# Nanobody substitutions against Stutzerimonas stutzeri thymidine kinase

Target, thymidine kinase from Stutzerimonas stutzeri: MKLEIIRGPAMSGKTTKLQEILRNAGDKGASIMAGVWSPGSLARSVERIASGSLVTTITIDDCSASQLKMLEKVCKASRWPGVTIYAVEAA

Starting nanobody, numbered sequentially along the chain: QVQLVESGGGLVQPGGRLRLSCAASGFPLSEFYTQWYRQSPGTERELVAAISKSGSRTDYGDSVKGRFTISRDNAKTTVYLEMNSLKPEDTATYYCSAFGPYGEYWGRGTQVTVSS

All structures and binding changes here were computed, not measured in the lab.

## Round 1: Glu104 to Tyr

The complex with Tyr replacing Glu104 in the binder's CDR3 was predicted to be looser than with the starting design, the first reference. Glutamate had made a hydrogen bond to target Ser45 and a salt bridge to target Arg48, both in a helix. Neutral tyrosine found no lasting partner, the pose shifted, and binder Gln35 and Phe99 also lost Arg48.

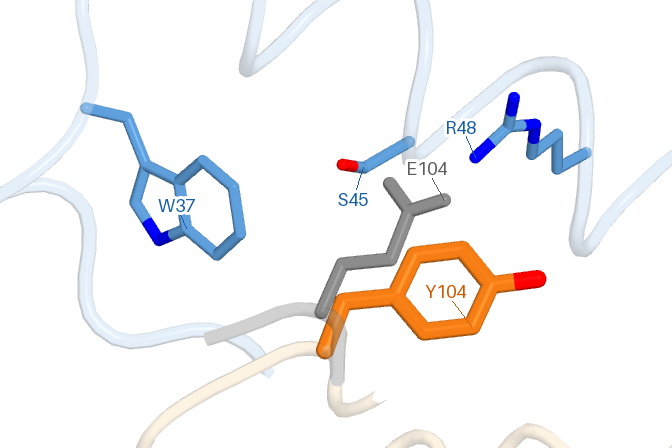
Glu104 to Tyr near Trp37, Ser45 and Arg48, with the old side chain gray, the new one orange and target residues blue. Throughout, dashed lines are the polar contacts of just the one model drawn; the text goes by what most predictions agree on, which may be fewer bonds.

## Round 2: Ser56 to Arg

With Ser56 changed to Arg in CDR2, predicted binding improved, and this became the reference. Serine had only grazed target Asp27 and arginine made no persistent contact, so the contacts did not explain the gain.

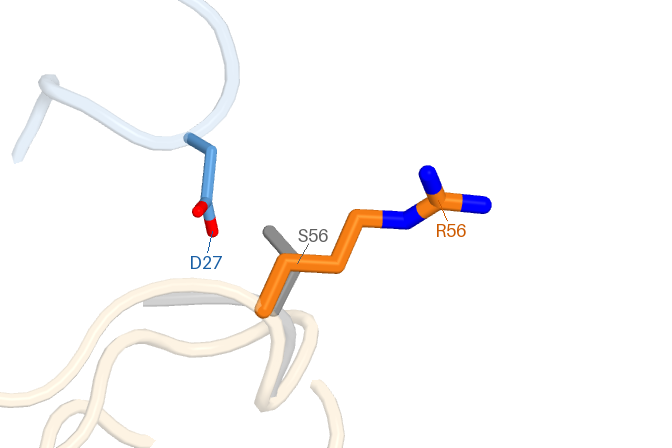
Ser56 to Arg near target Asp27.

## Round 3: Tyr33 to Arg

Tyr33 to Arg, in CDR1, was flagged as probably looser than the reference. Tyrosine had rested against target Ile49, Leu54 and Val55, while arginine reached only Val55. A charged group may have suited this hydrophobic patch poorly.

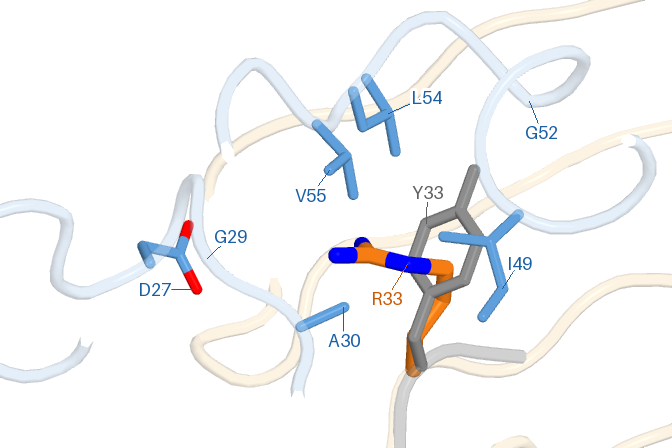
Tyr33 to Arg near target Ile49, Leu54 and Val55.

## Round 4: Ser54 to Asp

Ser54 to Asp, in CDR2, was expected to come out far behind the reference. Serine had hydrogen-bonded to target Asp27 through both backbone and side chain. Aspartate lost those bonds and put negative charges close together, a likely source of repulsion. Binder Lys53 also lost its backbone bond to Asp27.

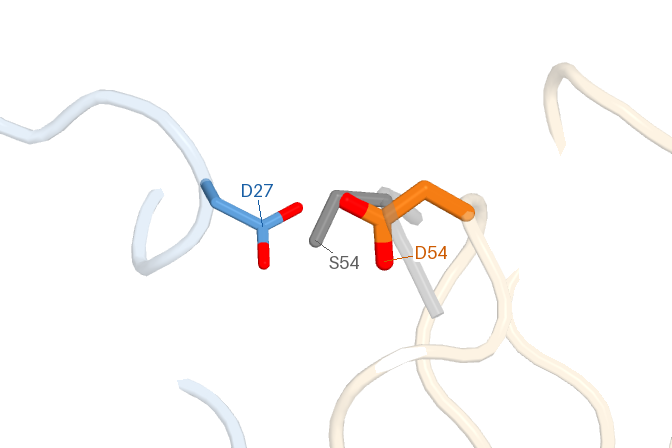
Ser54 to Asp beside target Asp27.

## Round 5: Ser52 to Arg and Tyr102 to Leu

The complex bearing Ser52 to Arg in CDR2 and Tyr102 to Leu in CDR3 was predicted to be far looser. Ser52 had hydrogen-bonded to target Asp27, and Tyr102 had leaned on target Met33. The variant could not be placed reliably, and this round could not separate the two effects.

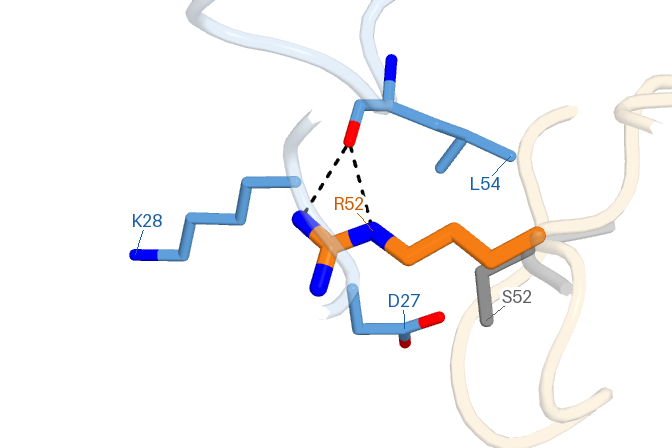
Ser52 to Arg near target Asp27, Lys28 and Leu54.

## Round 6: Ile51 to Val and Phe99 to Trp

With Ile51 to Val in CDR2 and Phe99 to Trp in CDR3, predicted binding weakened sharply. Position 51 skimmed target Leu54 either way. Tryptophan kept phenylalanine's contacts with target Arg48 and Ile49 and added Trp37 and Ser45, but binder Ala50 lost target Gly52. The larger ring may have nudged the binder out of place, though neither substitution was tested alone.

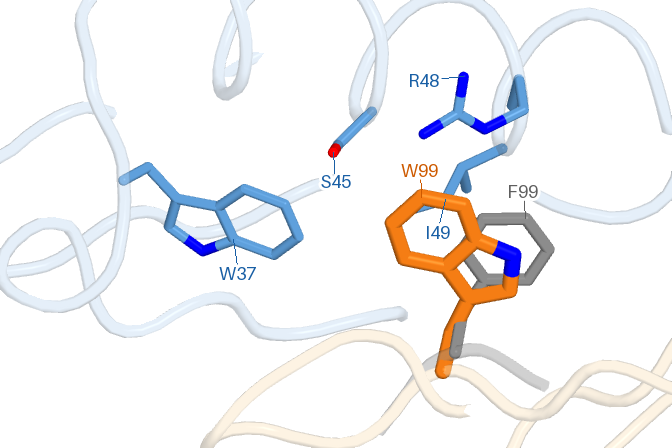
Phe99 to Trp among target Trp37, Ser45, Arg48 and Ile49.

## Round 7: Ser52 to Lys

Ser52 to Lys was flagged as probably far looser than the reference. Lysine might seem a natural partner for target Asp27, yet serine's hydrogen bond gave way to a complex with no dependable arrangement. The site probably lacked room for a long side chain.

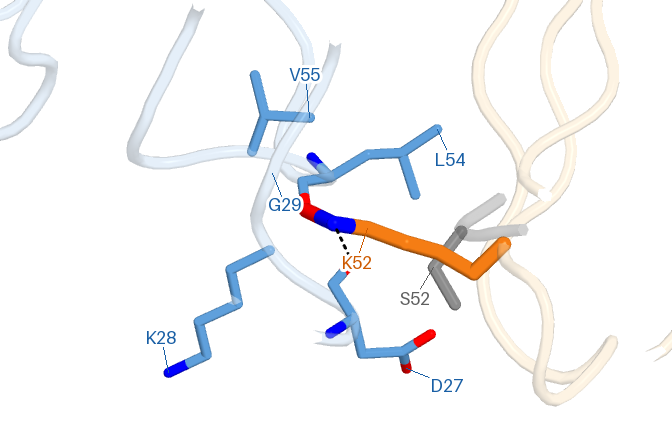
Ser52 to Lys near target Asp27, Lys28 and Leu54.

## Round 8: Ser52 to Tyr and Thr58 to Glu

Ser52 to Tyr with Thr58 to Glu, both in CDR2, was expected to fall far behind. Ser52 had bonded to target Asp27, whereas Thr58 had only brushed target Leu54. Placement was again uncertain, consistent with crowding at 52, although the glutamate could have contributed.

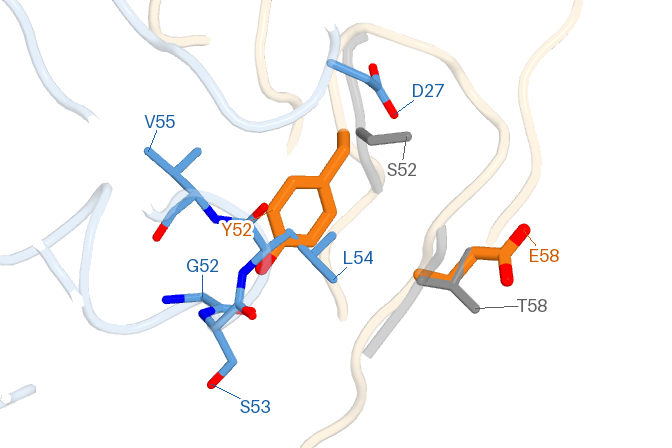
Ser52 to Tyr and Thr58 to Glu, laid onto the earlier design's pose near target Asp27 and Leu54.

## Round 9: Thr58 to Gln and Glu104 to Asn

The complex carrying Thr58 to Gln and Glu104 to Asn was predicted to be looser. Position 58 stayed peripheral. Asparagine gave up target Ser45 and Arg48, instead touching Ile32 and hydrogen-bonding to Trp37 and the backbone of Ser31 and Met33. Binder Arg45 also came near the like-charged target Arg48. The new bonds apparently did not repay the lost salt bridge, though Gln58 may have played a part.

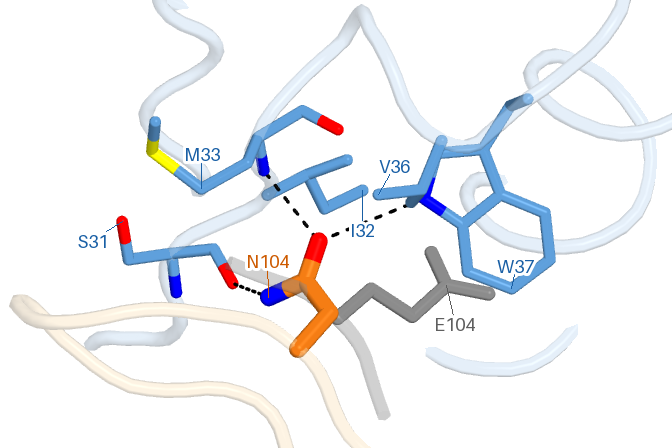
Glu104 to Asn near target Ser31, Met33 and Trp37, with the old binder laid onto the new pose.

## Round 10: Ile51 to Phe

With Ile51 changed to Phe, predicted binding stayed about the same, and the reference was kept. Both side chains only grazed target Leu54. Elsewhere, gains and losses seemed to cancel: binder Phe99, for example, traded target Arg48 for Ile32 and Trp37.

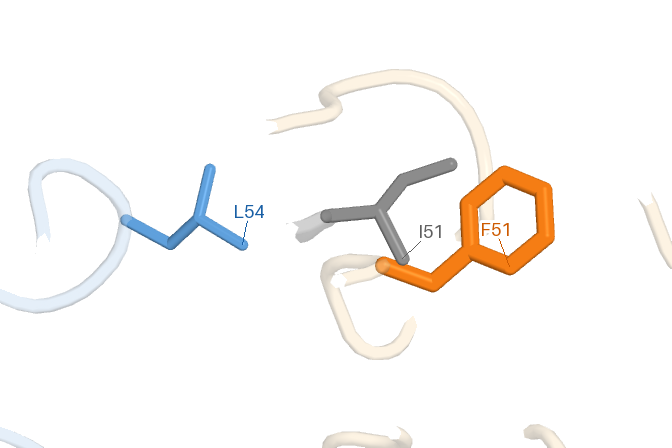
Ile51 to Phe near target Leu54.

## Round 11: Tyr33 to Pro

Tyr33 to Pro was flagged as probably far looser. Of tyrosine's hydrophobic partners on the target, proline retained only a faint touch on Val55. Binder Gln35 and Glu104 lost hydrogen bonds too, suggesting that proline's rigid backbone disturbed the wider fit.

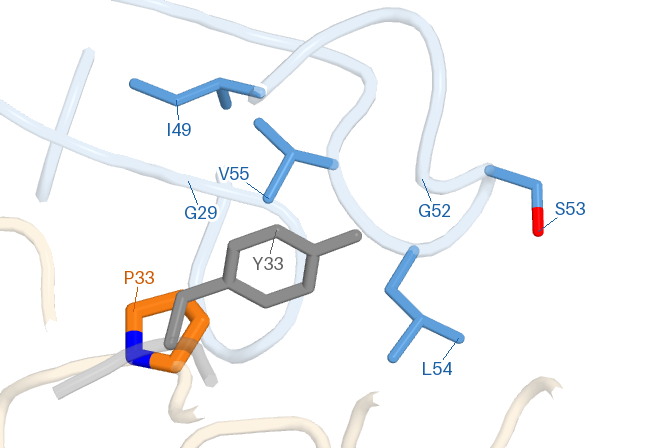
Tyr33 to Pro near target Ile49, Leu54 and Val55.

## Round 12: Tyr33 to Ile and Phe99 to Tyr

Tyr33 to Ile with Phe99 to Tyr was expected to come out ahead, and the pair entered the reference. Tyr99 kept phenylalanine's contacts with target Arg48 and Ile49. Ile33 reached only target Val55, as arginine had, but without bringing a charge. The contacts offered no clear reason for the gain, and neither substitution could be credited alone.

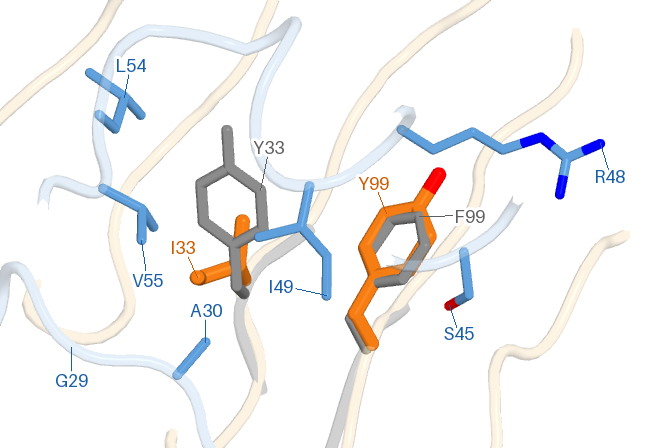
Tyr33 to Ile and Phe99 to Tyr near target Arg48, Ile49 and Val55.

## Round 13: Ser52 to Tyr

The complex with Ser52 to Tyr alone was predicted to be far looser. Serine's bond to target Asp27 was gone, and no trustworthy pose emerged. Bulk at 52 thus seemed sufficient to account for round 8.

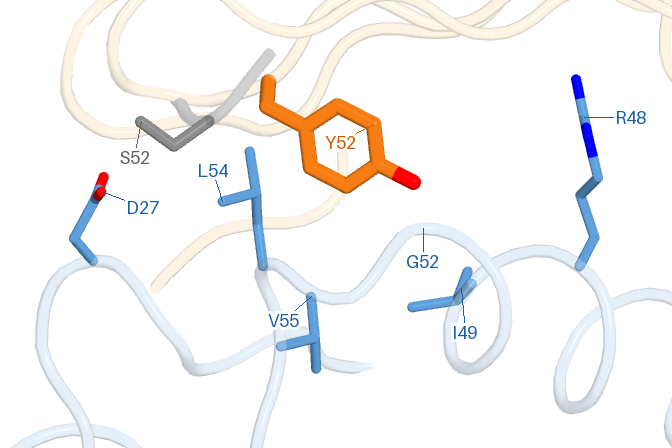
Ser52 to Tyr near target Asp27, Leu54 and Val55.

## Round 14: Glu104 to Asp

With Glu104 shortened to Asp, predicted binding weakened. Aspartate still touched target Trp37 and hydrogen-bonded to Ser45, but lost the salt bridge to Arg48. Negative charge apparently needed glutamate's reach.

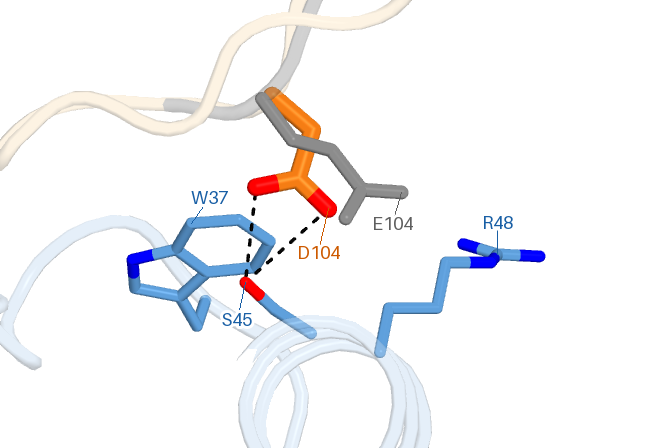
Glu104 to Asp near target Trp37, Ser45 and Arg48.

## Round 15: Ser54 to Arg

Ser54 to Arg was flagged as probably far looser. Arginine kept the backbone bond to target Asp27 and lay against it, but lost serine's side-chain bond. Binder Arg57 also lost its salt bridge to Asp27 and sat near the positive target Lys28. With either charge faring badly at 54, the small hydroxyl probably mattered.

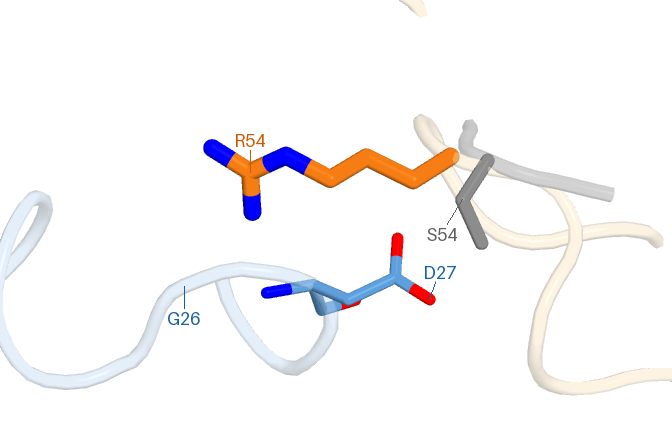
Ser54 to Arg beside target Gly26 and Asp27.

## Round 16: Gly103 to Arg

Gly103 to Arg, in CDR3, was expected to finish ahead and became the reference. Like glycine, arginine only brushed target Trp37. However, binder Pro101 gained a backbone hydrogen bond to Trp37, while binder Arg57 lost its bonds to target Asp27. The benefit may have been indirect, through the shape of CDR3.

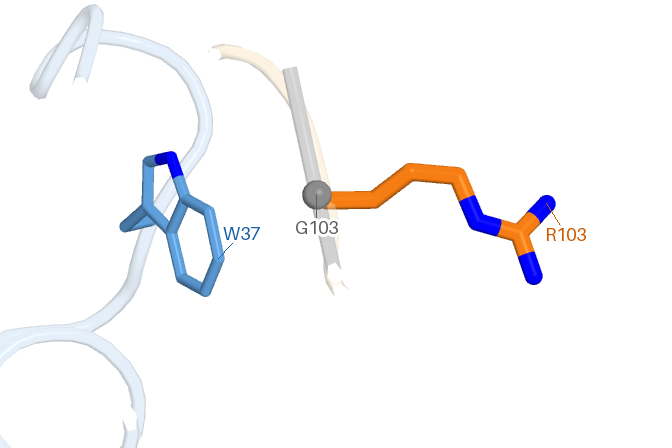
Gly103 to Arg near target Trp37.

## Round 17: Arg103 to His and Glu104 to Asp

The complex bearing Arg103 to His and Glu104 to Asp was predicted to be looser. Position 103 stayed marginal to target Trp37, and aspartate again kept target Ser45 but missed Arg48. Given round 14, the shorter acid was the likelier cause.

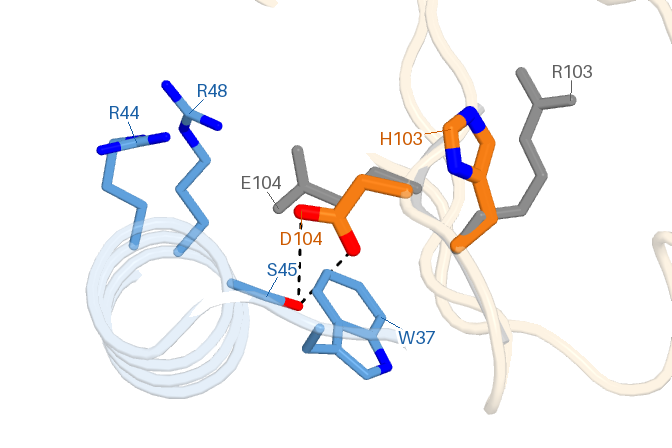
Arg103 to His and Glu104 to Asp near target Trp37, Ser45 and Arg48.

## Round 18: Ser52 to Ala

With Ser52 changed to Ala, predicted binding held about level, so serine stayed. Alanine lost the hydrogen bond and only skimmed target Asp27 and Leu54, while binder Arg57 regained its salt bridge to Asp27. Small size seemed to matter more here than the hydroxyl.

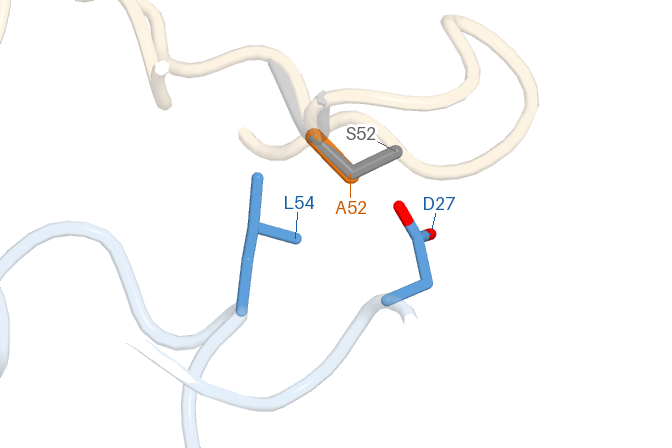
Ser52 to Ala near target Asp27 and Leu54.

## What this target wants from a binder

The best design came from round 16 and carried Tyr33 to Ile, Ser56 to Arg, Phe99 to Tyr and Gly103 to Arg. It had a confidently modelled interface and was predicted to bind far better than the start.

Final nanobody: QVQLVESGGGLVQPGGRLRLSCAASGFPLSEFITQWYRQSPGTERELVAAISKSGRRTDYGDSVKGRFTISRDNAKTTVYLEMNSLKPEDTATYYCSAYGPYREYWGRGTQVTVSS

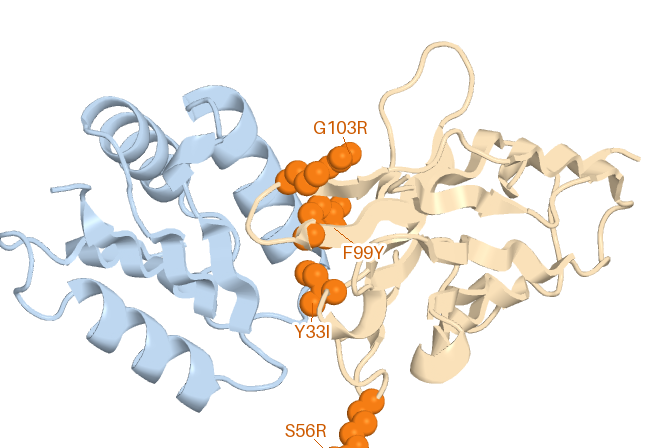
The final complex, with the target pale blue, the binder pale orange and side chains that differ from the start as orange spheres.

At the target's Asp27 loop, the predictions favor a small residue at binder position 52 and serine at 54, flanking Lys53 and its backbone hydrogen bonds. At the target's helix, they favor Glu104, long enough to reach both Ser45 and Arg48. Binder Gln35, Tyr37, Tyr99 and Trp106 also gathered around Arg48, while Pro101 and Tyr102 held target Met33.

They also favor hydrophobic Ile33 against target Val55, paired with Tyr99, and arginine at the peripheral positions 56 and 103, for less clear reasons. They argue against bulk at 52, charge at 54, arginine or proline at 33, a shorter or neutral residue at 104 and, tentatively, tryptophan at 99.